A proline in a target loop stands out at this site, with several residues of a nanobody's CDR3 gathered around it. The target is a bacterial TIGR04076 family protein, possibly a single domain of it.

Target sequence: MSYTDKKVKVTVIESKCPKYKVGDVICFEGSMLDKEHSDNVCMVAMNAIYPFIYAFRRGGDLKKGPYQCVDCNEAVVFEIESM

Starting nanobody: EVQLVESGGGVVQPGGSLRLSCAASGFTISDRVMYWYRQAAGIERELIASIYPRGETYYVDSVKGRFTISRDNSENTMYLQMNSLRAEDTGLYYCAKLDSSAPFTGGYLGEEFFVWGQGTLVTVSS

Computed backbone of the complex, before any changes:
């Protein structure tokens, strides 16, 4: 099995959370956040969805979404894709 | 109350066309990702197309180029134009969206967290 190490993009597809608006992105290259190409990064959201981000990085056969975080009493919904 | 009502299903010959409608009430469809699913007898529902709040669309490979998802925001209605229909397109067609009242769940939200219409039957006779 070869090493797979894909870039990953998280996109906000619905938001009631004030930290995010539809179209915001969070991008990863390897194990690193791509700070230049990312909008806000909420660590509660990362706690909720990072295992799926890692799976996409390694070429996992997962559905692109929907993925949710609800910390703010308001939902934010993401899709995840490898690049 | 959120409701989704599909219509436009029927019997067509292979190569024919149908347009399905999904009338939405209780929410604004342009604020949500809206989905079309289909279910053939004996298998699980499958996603076939999506339209996003910003107007972007997604299609699975099996329908790409033959089906077109669209919406009319003034009618609060989503459509699925189905062309070049094949026998394997036969099934119940559902529209869906994520249930905004789904509580407290972080992570992946499966189809059990969606609001579904009743479905409209499409039969492509072979």
């Amino acid at each position: 099995m070869s090493y797979t190490d894909k870039k990953v993009k998280v996109t906000v597809i619905e938001s009631k959370c004030p930290k995010y608006k539809v179209g915001d992105v969070i991008c990863f290259e390897g194990s690193m956040l791509d700070k230049e190409h990312s909008d806000n990064v909420c660590m509660v959201a990362m706690n909720a969805i990072y295992p799926f981000i890692y799976a996409f990085r390694r070429g996992g056969d997962l559905k692109k979404g929907p993925y949710q975080c609800v910390d703010c009493n308001e939902a934010v919904v993401f899709e995840i894709e490898s690049m | 109350e959120v409701q989704l009502v599909e219509s436009g299903g029927g019997v067509v010959q292979p190569g024919g066309s149908l347009r399905l409608s999904c009338a939405a009430s209780g929410f604004t469809i342009s604020d949500r990702v809206m989905y079309w699913y289909r279910q053939a007898a004996g298998i699980e529902r499958e996603l076939i197309a999506s339209i996003y709040p910003r107007g972007e669309t997604y299609y699975v490979d099996s329908v790409k180029g033959r089906f077109t998802i669209s919406r009319d925001n003034s009618e609060n209605t989503m459509y699925l134009q189905m062309n070049s229909l094949r026998a394997e397109d036969t099934g119940l067609y559902y529209c869906a969206k994520l249930d905004s009242s789904a509580p407290f769940t972080g992570g992946y939200l499966g189809e059990e967290f969606f609001v579904w219409g009743q479905g409209t039957l499409v039969t492509v006779s072979s």

None of these binders has been made or tested, so every structure and outcome is a prediction. Numbering runs sequentially along each chain, with no antibody scheme. All mutations are in the binder, and each mutant is built on the template, the best design so far.

## P53V+Y58E

In CDR2, Pro53 rests against target Val22, and Tyr58 against target Lys64. Does P53V+Y58E make this a weaker binder?

No, it is predicted to be a far stronger one, and it becomes the template. Val53 keeps the valine contact, while Glu58 forms a salt bridge with the lysine. The charge pair is a plausible reason, but neither mutation is tried alone.

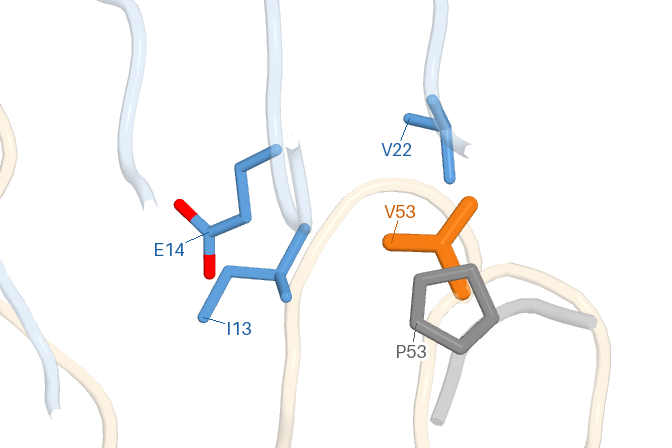
P53V beside target Ile13, Glu14 and Val22, with the old side chain gray, the new one orange and target residues blue. Each close-up shows one of several predicted models, with close polar atoms joined by dashes; some don't hold up in repeat predictions, and the text doesn't count them.

## A102S

Ala102 in CDR3 only grazes target Gln68. What is the predicted effect of A102S on binding?

Negligible. Ser102 gains a backbone hydrogen bond to that glutamine, apparently worth little, and the template stays.

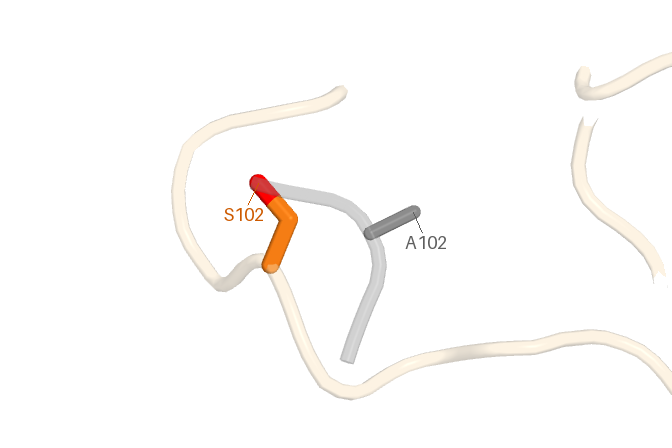
A102S, with no target residue near enough to draw.

## D31A+V33Y

In CDR1, Asp31 brushes target Glu14, while Val33 lies against target Ile13 and Glu14, making a backbone hydrogen bond to the latter. Is D31A+V33Y bad news?

Yes, very bad news for predicted binding. The mutant cannot be placed reliably on the target. Tyrosine may be too bulky beside this strand, though losing the aspartate could also matter.

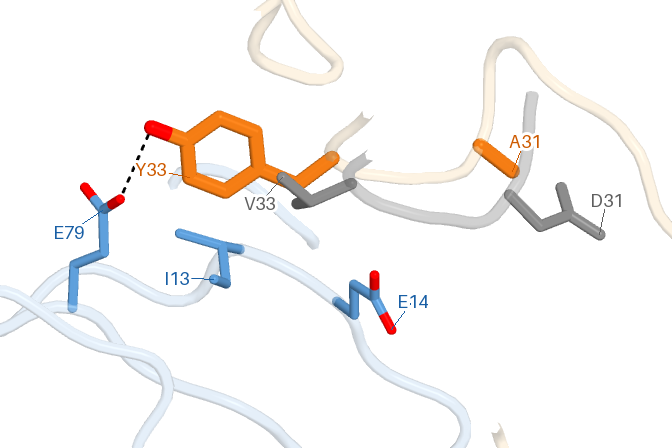
D31A+V33Y with target Ile13, Glu14 and Glu79.

## R54L

Arg54 in CDR2 touches target Val22 and hydrogen-bonds to its backbone. True or false: R54L strengthens binding?

True, predicted binding improves, and Leu54 joins the template. The hydrogen bond goes but the packing remains, suggesting that this loop valine prefers a nonpolar neighbor.

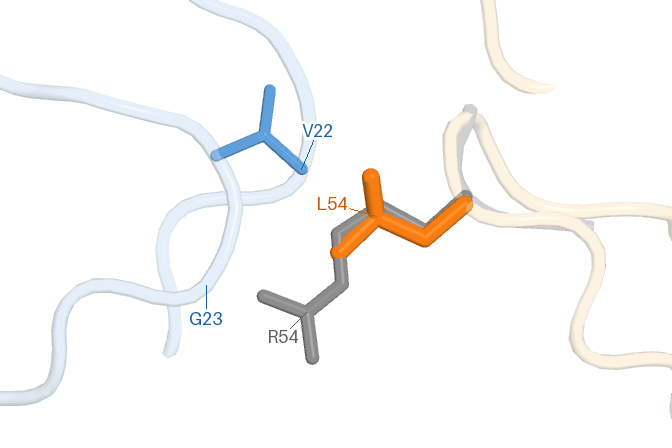
R54L with target Val22 and Gly23.

## Y108R

Tyr108 in CDR3 nestles among target Phe52, Lys63, Gly65, Pro66 and Tyr67. Does Y108R make the binder stick better?

No, computed binding is far worse. Arg108 hydrogen-bonds to the backbone of target Gly65 but loses target Pro66, and binder Tyr52 loses its hydrogen bond to target Lys64. A flexible, charged chain probably replaces the ring poorly among these aromatic neighbors.

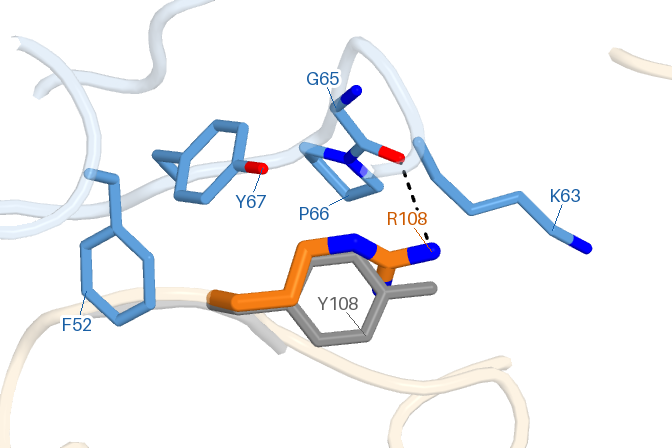
Y108R with target Phe52, Lys63, Gly65, Pro66 and Tyr67.

## L98I

Leu98 in CDR3 sits against target Pro66 and Val77. Does L98I weaken the binder?

No, predicted binding is essentially unchanged. Ile98 keeps both contacts, as suits a similar hydrophobic side chain, and binder Leu109 now also leans on the proline. The template keeps leucine.

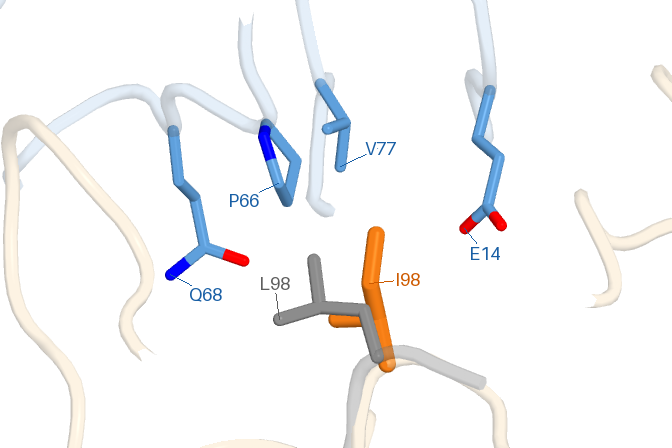
L98I with target Glu14, Pro66, Gln68 and Val77.

## L98Y

Take Leu98 again, beside target Pro66 and Val77. Which word describes the consequence of L98Y?

Decline, and the predicted drop is steep. No dependable binding arrangement emerges, perhaps because the broad, rigid ring does not fit where leucine does.

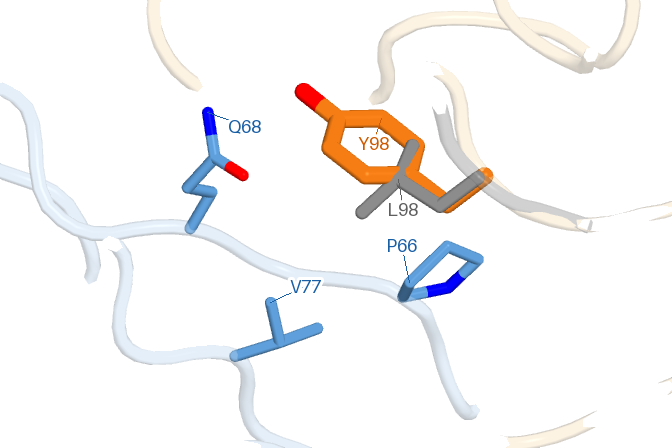
L98Y laid onto the template's pose, with target Pro66, Gln68 and Val77.

## Y52Q+F114T

Tyr52 in CDR2 contacts target Ile13 and Glu79, and hydrogen-bonds to target Lys64 and Glu79. Phe114 in CDR3 leans on target Pro66. Does Y52Q+F114T spell trouble?

Yes, modelled binding is much weaker, and the binder's position becomes uncertain. Removing two aromatic rings probably costs packing, but we cannot say which matters more.

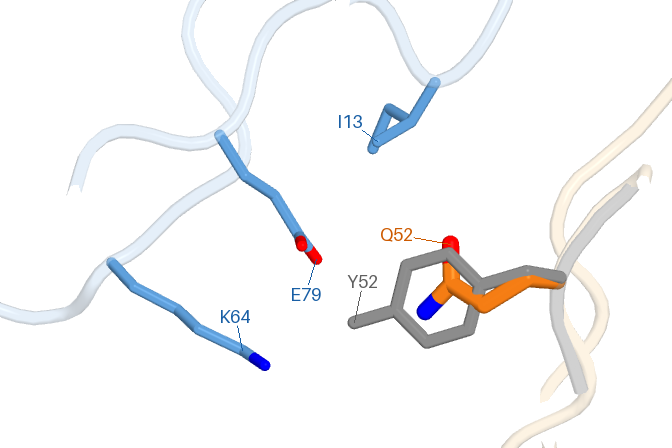
Y52Q with target Ile13, Lys64 and Glu79.

## L109K

Leu109 in CDR3 bonds backbone to backbone with target Pro66 and touches target Gln68. True or false: L109K strengthens binding?

False; predicted binding hardly moves, and the template stands. Lys109 preserves both contacts, although binder Tyr52 loses its hydrogen bond to target Lys64. The main chain may matter most here.

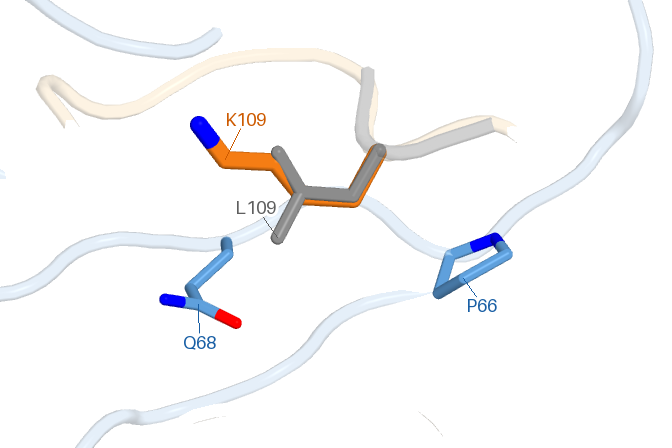
L109K with target Pro66 and Gln68.

## V33H

Back in CDR1, Val33 fits against target Ile13 and Glu14. Would you expect V33H to tighten binding?

In the prediction it makes binding far worse, leaving no reliable pose. A larger, more polar ring may disturb the close approach needed for the backbone hydrogen bond to target Glu14.

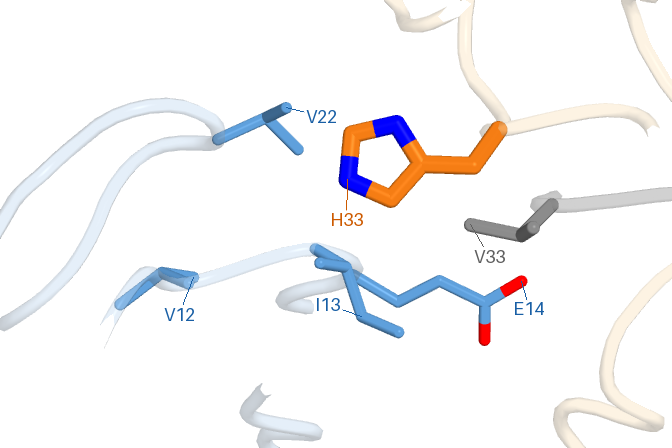
V33H with target Val12, Ile13, Glu14 and Val22.

## G107P

Gly107 in CDR3 shares a main-chain hydrogen bond with target Gln68. Does G107P make a weaker binder?

Yes, far weaker by prediction, with no trustworthy placement. Proline lacks an amide hydrogen and restricts the backbone, so it could break that bond or reshape the loop.

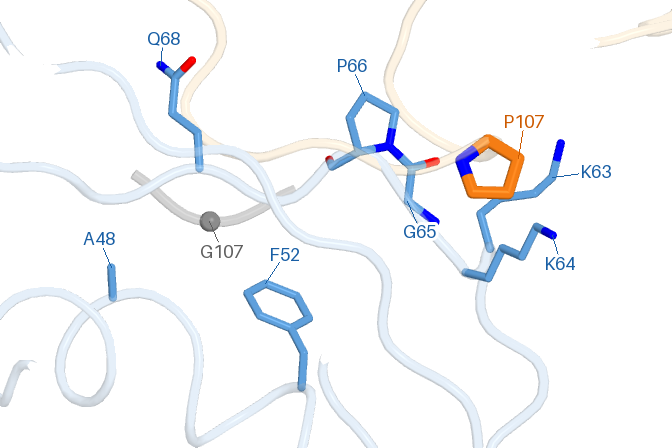
G107P laid onto the template's pose, with target residues including Phe52, Pro66 and Gln68.

## L98R

The template still has Leu98 against target Pro66 and Val77. What verdict sums up L98R?

Improvement, according to the prediction, and Arg98 enters the template. It keeps both contacts while adding a salt bridge to target Glu14 and a hydrogen bond to target Gln68. Its slender stem probably stands in for leucine while the charged tip reaches polar partners.

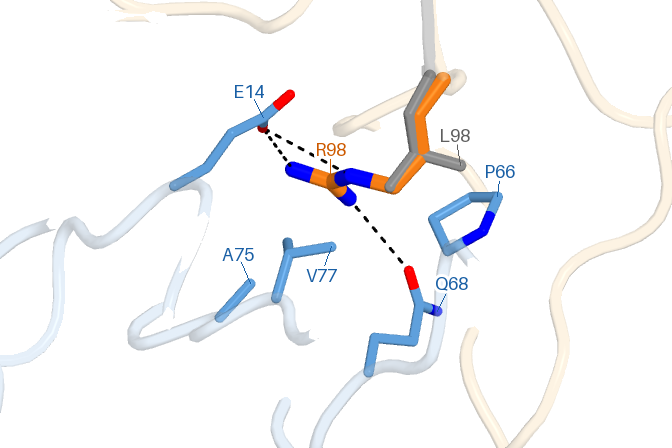
L98R with target Glu14, Pro66, Gln68, Ala75 and Val77.

## Y35L+F114Y

Tyr35 in CDR1 just skims target Pro66, while binder Phe114 presses against it. Is Y35L+F114Y bad news?

Yes, computed binding falls sharply. Leu35 has no lasting target contact, yet Tyr114 still meets the proline and binder Leu109 gains packing there. These contacts do not explain so large a loss.

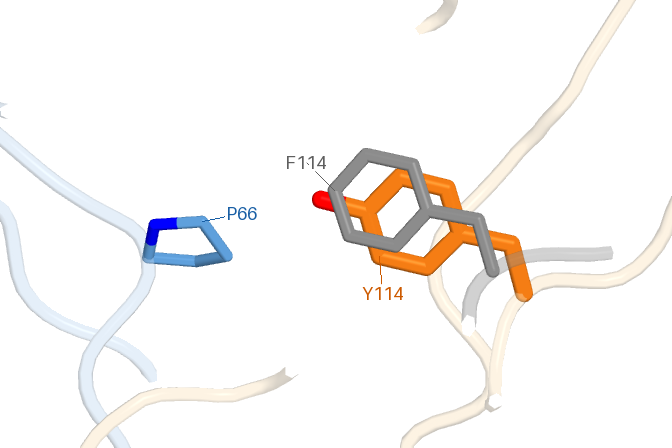
F114Y with target Pro66.

## V33I

Val33 remains against target Ile13 and Glu14. True or false: V33I, which adds one carbon, strengthens binding?

False; predicted binding is far weaker, and no convincing complex forms. Since isoleucine shares valine's chemistry, a tight limit on size is the likely reason, consistent with the histidine and tyrosine mutants.

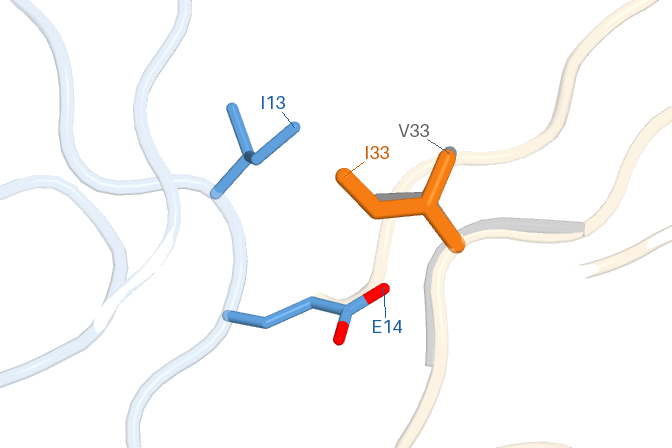
V33I laid onto the template's pose, with target Ile13 and Glu14.

## R32H+L109T

Arg32 in CDR1 forms a salt bridge with target Glu14, near the like charge of target Lys16. Binder Leu109 holds the backbone of target Pro66. Does R32H+L109T help the binder stick?

No, modelled binding is worse. His32 offers the glutamate a hydrogen bond in place of the salt bridge, and binder Val33 stops packing against it. Thr109 keeps the backbone bond, adds another hydrogen bond to the proline and touches target Gln68. The lost charge pair may outweigh these gains, though the mutations are not separated.

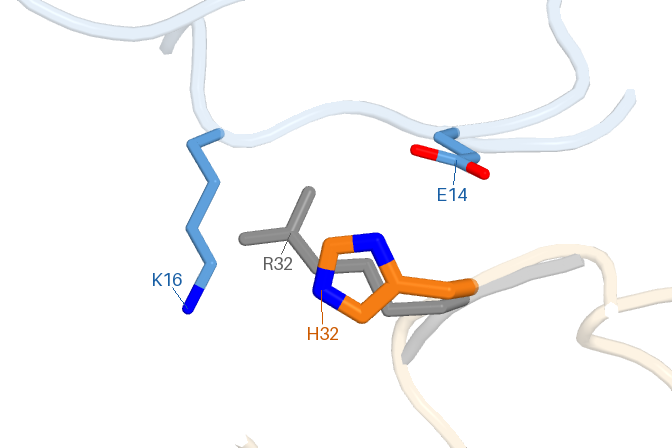
R32H with target Glu14 and Lys16.

## E58D+R98Y

Glu58 pairs with target Lys64, close to the negative target Glu79, while binder Arg98 engages target Glu14, Pro66, Gln68 and Val77. Does E58D+R98Y weaken the binder?

Yes, predicted binding drops greatly, and the pose is unresolved. Tyrosine at 98 has already fared badly alone, making it the likelier cause, but the shorter aspartate might also struggle to reach the lysine.

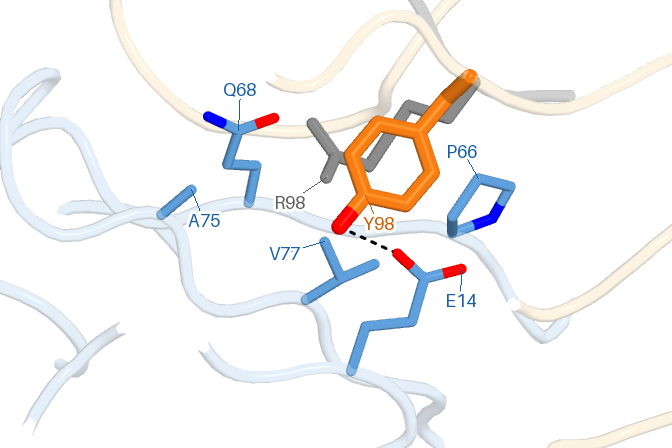
R98Y with target Glu14, Pro66, Gln68, Ala75 and Val77.

## What does this target want?

The best design carries P53V+R54L+Y58E+L98R and is predicted to bind far better than the start.

Final sequence: EVQLVESGGGVVQPGGSLRLSCAASGFTISDRVMYWYRQAAGIERELIASIYVLGETEYVDSVKGRFTISRDNSENTMYLQMNSLRAEDTGLYYCAKRDSSAPFTGGYLGEEFFVWGQGTLVTVSS

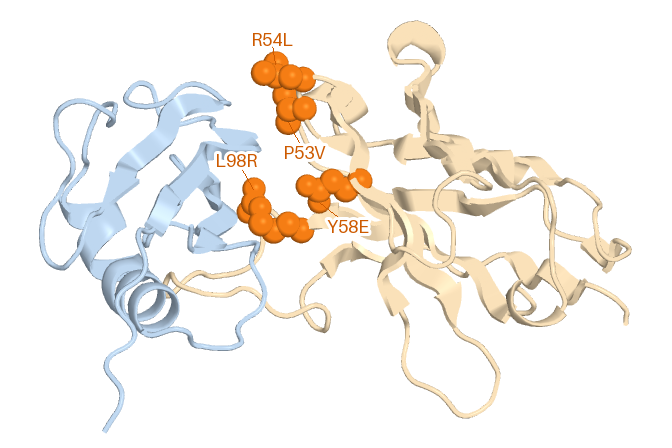
The whole final complex, with the target pale blue, the binder pale orange and side chains that differ from the start as orange spheres.

Around target Pro66, the predictions favor an aromatic Tyr108 in the binder and main-chain hydrogen bonds from Gly107 and residue 109, where leucine and lysine both serve. Binder position 98 accepts leucine or isoleucine but does best with arginine, which combines packing with polar contacts.

At target Ile13 and Glu14, they favor the binder's small Val33 and probably its positive Arg32, while binder Asp31 pairs with target Lys16 in the final model. In CDR2, nonpolar Leu54 suits target Val22. Val53 and Glu58, the latter facing target Lys64, are supported only as a pair.

The predictions argue against enlarging binder residue 33, or placing tyrosine at 98, proline at 107 or arginine at 108. The binder's aromatic Tyr35, Tyr52 and Phe114 are also best kept, although that evidence comes only from double mutants.